# A helical minibinder for a LisH domain-containing protein

The target is a LisH domain-containing protein from a Chloroflexota bacterium. Its binding site is mostly helical and mixes nonpolar side chains with charged ones, many of them acidic.

Target sequence: MEDPHAQLEMAFIAEYLRSQGYSYEKLHELPEDEVTRLMKEASLYASTKLMEMEARAHFVEEIHSAGKPGG

The 92-residue minibinder meets this site with its second and third helices.

Starting binder sequence: SGKTIKELVKEALEILEKIKKLAKKYKDAMTLYILLNIEYDSLIKSLKRAAKIKSPEELKKKLEQIVKVYRRKYETGQLMAKEVEEKRRAAQ

Co-folded model of the target and the binder:
């Protein structure tokens, strides 16, 4: 299974949690409703980061096509 | 692309079922269980919103996006499940 976007999504989720002071292990110390809130935020963060990366990649491709005739 | 709206809805519902099944299997892995339930509810919400789209062309585009995004989210869940299994083996 080679889906770099799924691996990136998992990494962005962990990145968000770390920025809030948490690892997956530390989440077990929190009430379930706080874990749910943090995971919702992490999921949204990861989705947004992937959208931003896809938009930047598309922009770079357009610049390469415009500046390089024939390929 | 090239798929009908009905085929895309079927795919989205299959993904929904896969997410639910994975969550049930990992009910004792709190972080993974919570994430999968979040994604399950989000997919339902996305489908309900898409059902309000009047334009067949816009609806098809939205459904293609939904299938793409949630297939990836299911695969992310599978990667997390793999990590859970690896940690369990290391603890034995």
């Amino acid at each position: 299974m080679e889906d770099p976007h799924a691996q990136l999504e998992m990494a962005f989720i962990a990145e968000y949690l770390r920025s809030q002071g948490y690892s997956y292990e530390k989440l077990h110390e929190l009430p379930e409703d706080e874990v749910t809130r943090l995971m919702k935020e992490a999921s949204l963060y990861a989705s947004t980061k992937l959208m931003e990366m896809e938009a930047r990649a598309h922009f770079v491709e357009e610049i390469h096509s415009a500046g390089k005739p024939g390929g | 692309s090239g798929k009908t709206i009905k085929e895309l809805v079927k795919e989205a519902l299959e993904i929904l079922e896969k997410i639910k099944k994975l969550a049930k299997k990992y009910k004792d892995a709190m972080t993974l269980y919570i994430l999968l339930n979040i994604e399950y509810d989000s997919l339902i919400k996305s489908l309900k919103r898409a059902a309000k789209i009047k334009s067949p062309e816009e609806l098809k585009k939205k459904l293609e996006q939904i299938v793409k995004v949630y297939r990836r989210k299911y695969e992310t869940g599978q990667l997390m499940a793999k990590e859970v299994e690896e940690k369990r083996r290391a603890a034995q």

All structures and binding effects here are computed, and none is measured. Mutations always belong to the binder, and each variant is built on the current lead, initially the starting design, and compared with it.

## Helix 3 along the target's N-terminal helix

We begin with K73E+L79M. K73 forms a salt bridge with target E9 and a hydrogen bond to S47, while L79 rests on target A6, Q7 and M10. The prediction is a large regression, with no reliable bound structure. A carboxylate facing E9 would turn attraction into repulsion, although L79M may contribute too.

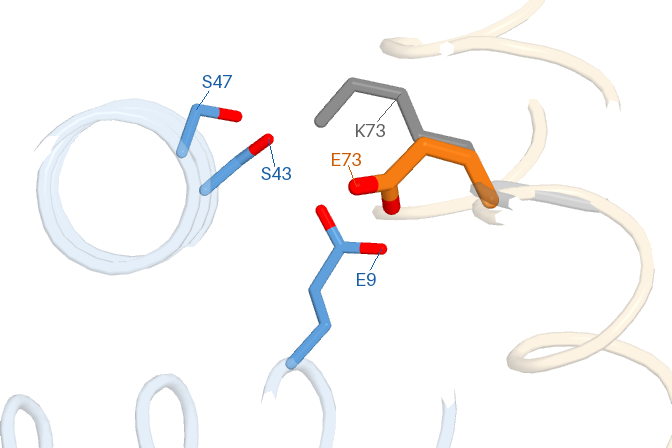
K73E laid onto the starting pose near target E9, S43 and S47, with the old side chain gray, the new one orange and target residues blue. These views use one predicted model apiece and draw its polar contacts as dashes; the text goes by what most predictions agree on, which may be fewer bonds.

L79F+E83D changes the same leucine and E83, which both lie against target M10. With these mutations, the target is expected to find the binder a much looser partner. The model settles on no clear arrangement. The ring may crowd the target helix, or the shorter aspartate may fall short of M10.

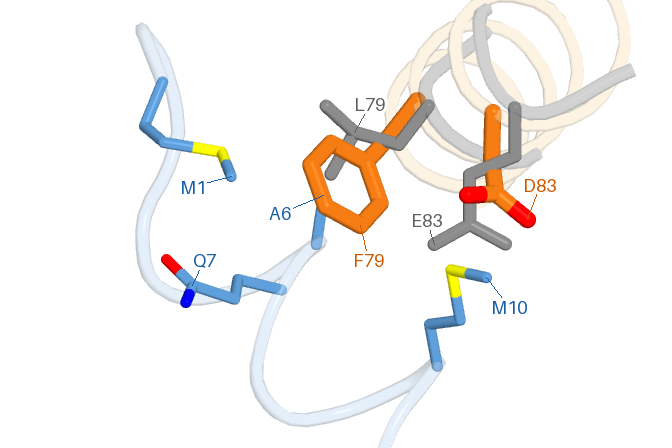
L79F and E83D near target M1, A6, Q7 and M10.

## Helix 2 and the edges of the site

I34F+I38L alters helix 2, where I34 touches target V35, T36 and M39, and I38 touches target M39 and K40. Carrying this pair, the binder is severely impaired in predicted binding and cannot be placed with confidence. Both replacements are hydrophobic, so size or shape is the likely problem.

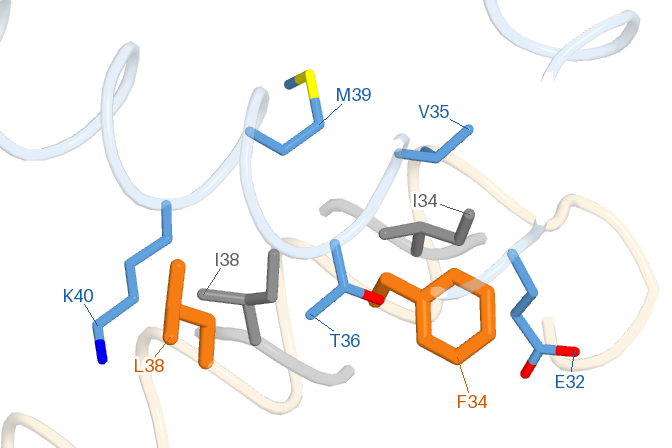
I34F and I38L near target E32, V35, T36, M39 and K40.

M30Y+E83I replaces M30, which leans on target H28 and V35, and E83, beside target M10. The computed result is essentially no change, so the lead stays. Both new residues keep the old partners, and binder R72 gains packing against target E9. These positions seem to allow some variety.

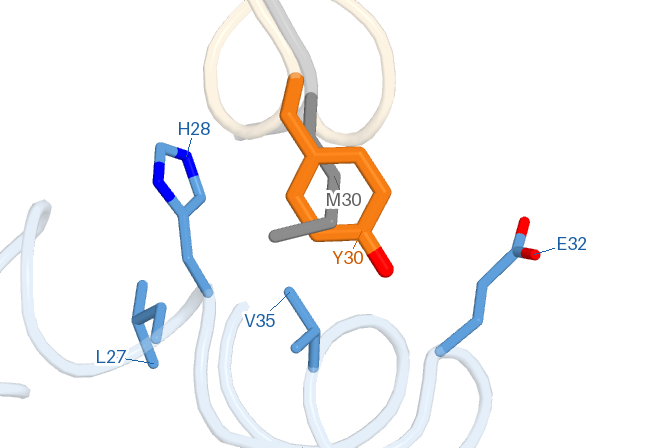
M30Y near target L27, H28, E32 and V35.

In L16A+E75Q, helix 1 residue L16 has no lasting target contact, and helix 3 residue E75 sits near the like charge of target D3. The target is predicted to find this a tighter partner, and it becomes the current lead. Q75 lies against D3, while A16 makes no steady contact. Relief of repulsion is plausible, though an indirect effect of L16A cannot be excluded.

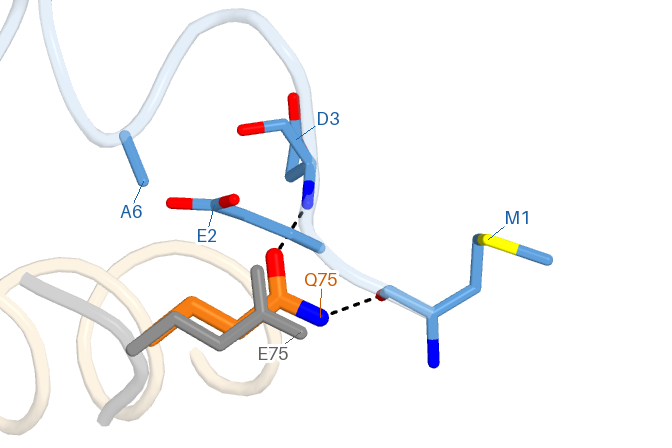
E75Q near target M1, E2, D3 and A6.

I34E+L35Y changes the isoleucine on target V35, T36 and M39, and a leucine that also touches M39. Modelled binding is greatly impaired. E34 hydrogen-bonds to target T36 but leaves M39 and approaches the acidic E32. Y35 reaches target I13 as well as M39, and binder T31 and M80 pick up target L27 and I13, respectively. The misplaced charge probably outweighs the added packing.

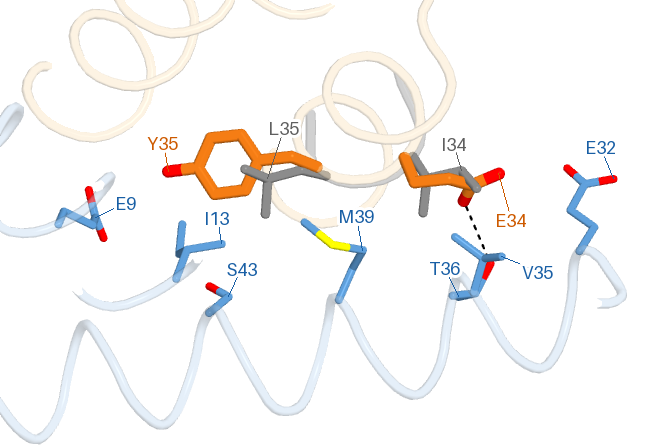
I34E and L35Y near target E9, I13, E32, V35, T36, M39 and S43.

## The nonpolar center and its polar neighbors

E39P+R72H replaces binder E39, hydrogen-bonded to target S43, and R72, which bridges to target E9 and lies along H5, A6 and L50. The calculation gives a steep regression and no dependable complex. Proline could disrupt helix 2, and histidine lacks arginine's reach and steady charge, so either might be responsible.

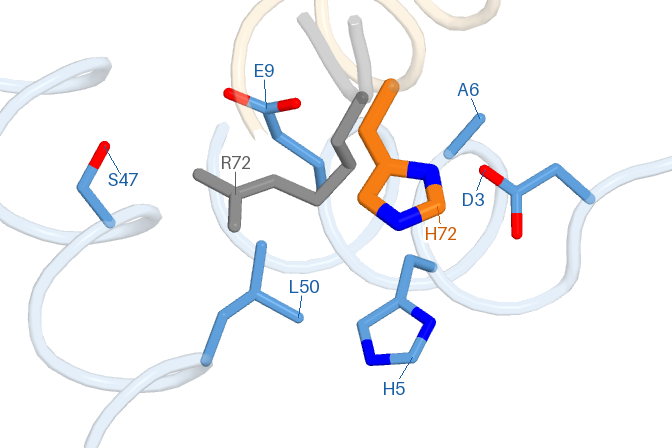
R72H near target D3, H5, A6, E9, S47 and L50.

Q75L+M80L changes helix 3 residues that touch target D3 and M10, respectively. The target should, by prediction, find this a roughly unchanged partner, and the lead is kept. L75 only grazes target A6, while L80 contacts target M10 and Y24. Leucine apparently substitutes for methionine, and touching D3 seems dispensable.

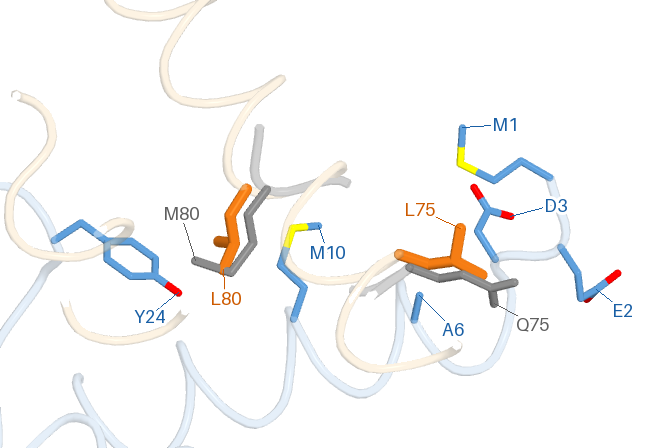
Q75L and M80L near target M1, E2, D3, A6, M10 and Y24.

L35Y+T76V pairs the leucine on target M39 with T76, which touches target E9 and M10 and hydrogen-bonds to E9 and the A6 backbone. Predicted binding improves, and both mutations join the lead. Y35 spans target I13 and M39, binder M80 also reaches I13, and V76 fits against target A6, E9 and M10. A more continuous nonpolar surface may repay the lost hydrogen bonds. Since L35Y is acceptable here, I34E looks like the earlier liability.

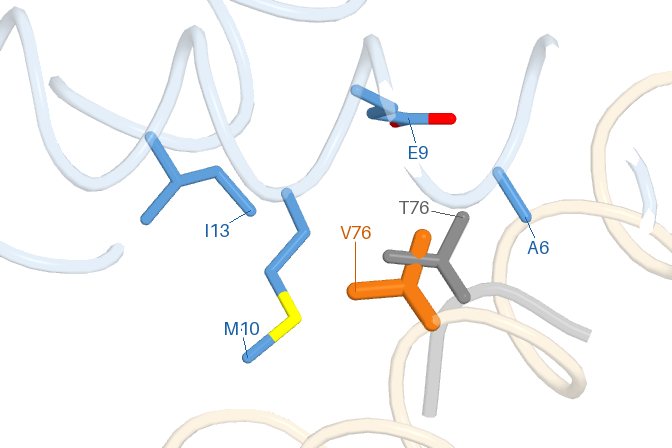
T76V near target A6, E9, M10 and I13.

V76F+L79N replaces that valine and L79, now resting on target E2, A6, Q7 and M10. The computed outcome is a large regression, without a trustworthy binding geometry. Phenylalanine may overfill the valine's space, while asparagine puts a polar group against a largely nonpolar patch.

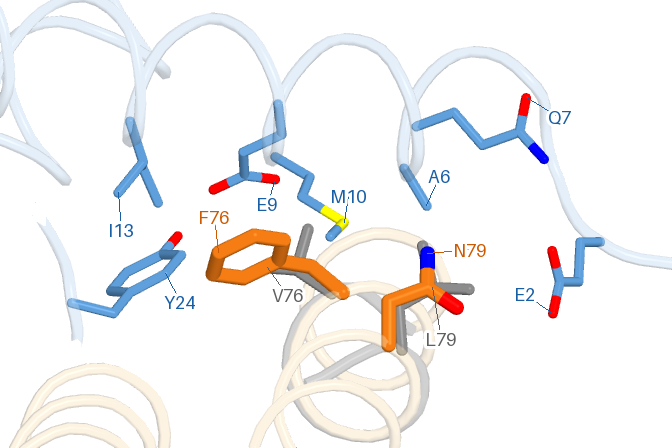
V76F and L79N near target E2, A6, Q7, E9, M10, I13 and Y24.

E39K+E83V changes the glutamates that hydrogen-bond to target S43 and touch target M10. The target is expected to find this a far looser partner. K39 keeps the hydrogen bond, but V83 scarcely reaches M10, and salt bridges from binder K68 to target E54 and binder R72 to target E9 disappear. The added positive charge may disturb that network, though the mutations are not separated.

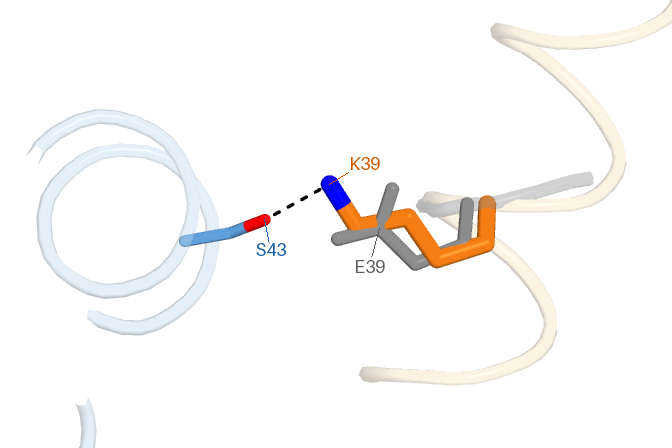
E39K near target S43.

I38L+Q75N replaces I38, now against target T36, M39 and K40, and Q75, against target D3. Carrying these, the binder is about unchanged in modelled binding, so neither is kept. L38 retains M39 and K40, N75 hydrogen-bonds to D3, and binder K82 loses its salt bridge to target E2. Tolerance of leucine here points toward I34F as the trouble in I34F+I38L.

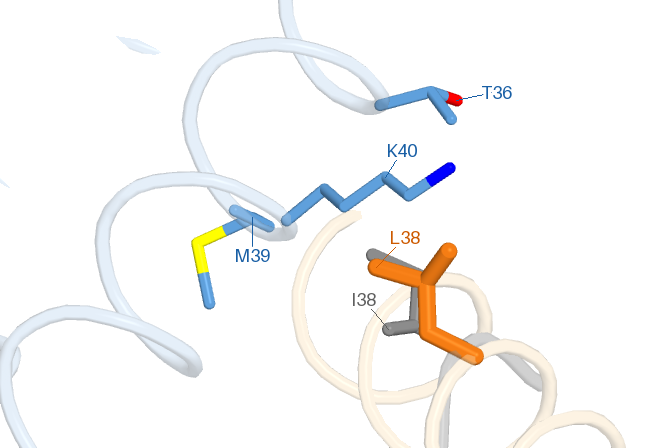
I38L near target T36, M39 and K40.

## The acidic flank and the patch around target H28

M30R+R72K changes M30, on target H28, and R72, which lies along target H5, A6 and L50 and bridges to E9 and E54. The prediction is a regression. R30 hydrogen-bonds to the backbone of target H28 and L30. K72 keeps H5, L50 and E54 but gives up A6 and E9, and binder Q75 leaves target D3. Arginine's broad guanidinium may serve both glutamates better than lysine can.

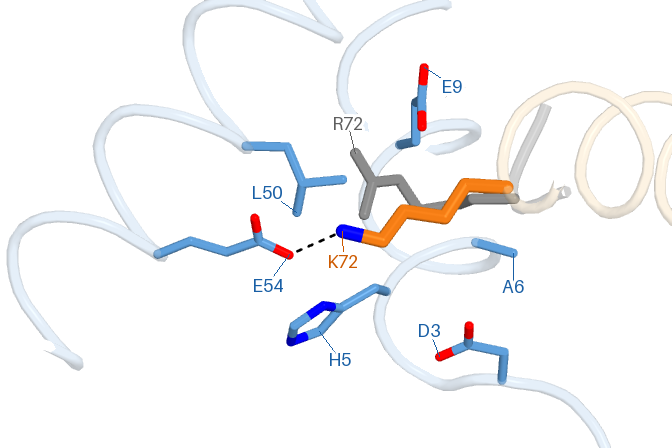
R72K near target D3, H5, A6, E9, L50 and E54.

Q75E+V76T restores the starting residues where Q75 touches target D3 and V76 touches target A6, E9 and M10. The target is predicted to find this a looser partner. T76 recovers its hydrogen bonds and binder R72 gains packing on target E9, but E75 again faces D3's negative charge. This supports the neutral glutamine and valine as a pair, without dividing the credit.

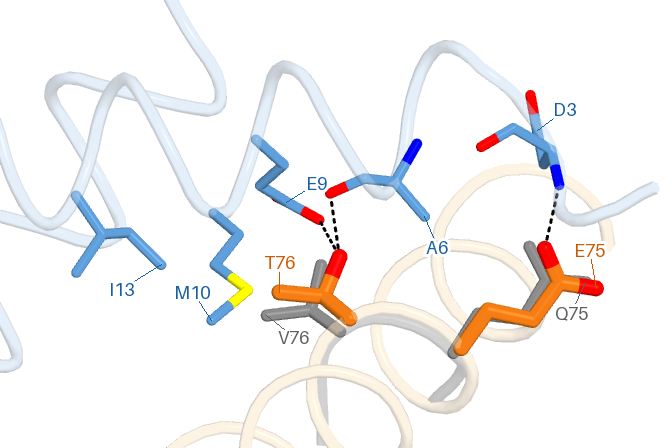
V76T and Q75E near target D3, A6, E9, M10 and I13.

T31V+E64D changes helix 2 residue T31, on target Y24 and M39, and helix 3 residue E64, which has no persistent target contact. Computed binding improves, making this the current lead. V31 keeps both partners and adds target L27 and H28. Binder M30 gains target E32, Q75 loses target D3, and D64 makes no steady contact. Exchanging a hydroxyl for a methyl probably suits this nonpolar patch, though E64D may help indirectly.

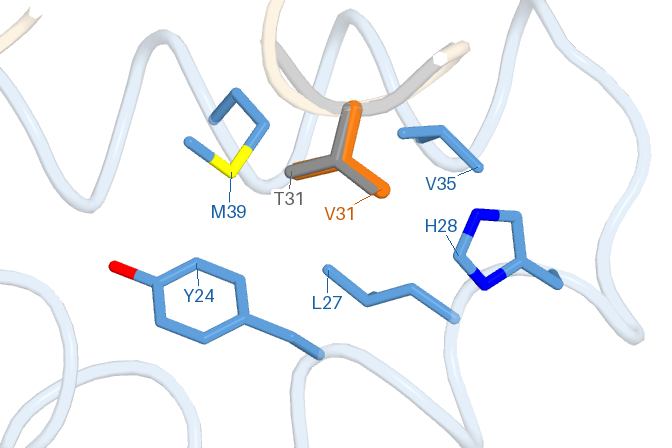
T31V near target Y24, L27, H28, V35 and M39.

E39R+V76I replaces the glutamate bonded to target S43 and the valine on target A6, E9 and M10. Predicted binding falls sharply. R39 trades S43 for a salt bridge with target E9, I76 keeps valine's partners, and binder M80 loses target I13. These contacts do not readily explain so large a drop, but R39 may compete with binder R72 and K73, or isoleucine may be too bulky.

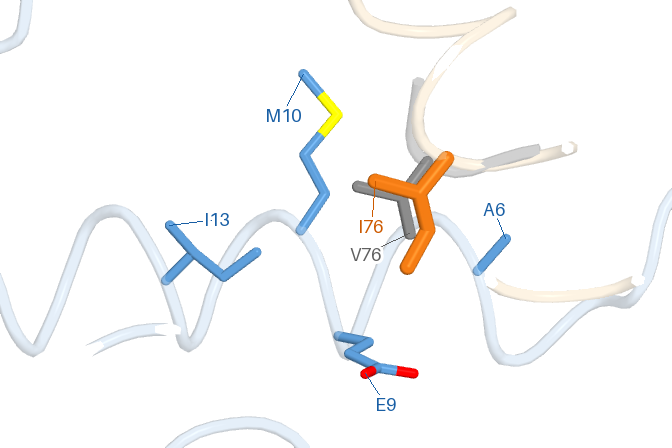
V76I near target A6, E9, M10 and I13.

## What this target wants

The best design carries L16A+T31V+L35Y+E64D+E75Q+T76V. It is predicted to bind far better than the start, with a confidently modelled interface.

Final binder sequence: SGKTIKELVKEALEIAEKIKKLAKKYKDAMVLYIYLNIEYDSLIKSLKRAAKIKSPEELKKKLDQIVKVYRRKYQVGQLMAKEVEEKRRAAQ

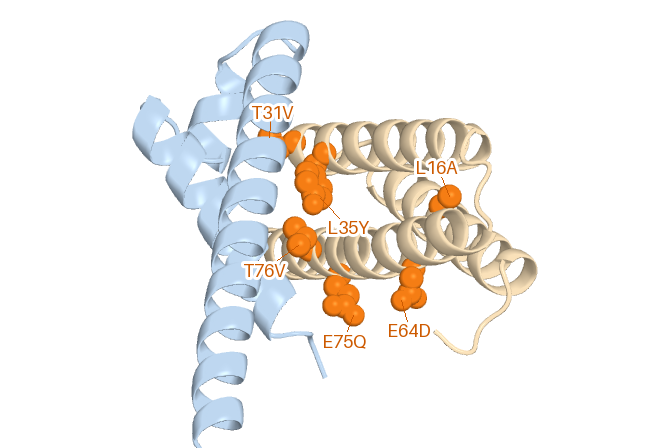
The final complex, with the target pale blue, the binder pale orange and side chains that differ from the start as orange spheres.

The predictions favor closely fitted hydrophobic side chains. On binder helix 2, V31, I34, Y35 and I38 surround target M39, with the tyrosine extending to I13. On helix 3, V76, L79 and M80 cover target M10. Leucine appears acceptable at binder positions 38 and 80.

Around this center, they favor binder K68, R72 and K73 facing target E54 and E9, glutamate at binder position 39 beside target S43, and a neutral residue at binder position 75 near target D3.

They argue against acids at binder positions 34, 73 and 75, aromatic bulk at 34, 76 and 79, a shorter side chain at 72, and proline or positive charge at 39. Because the mutations come in pairs, each of these preferences remains an inference.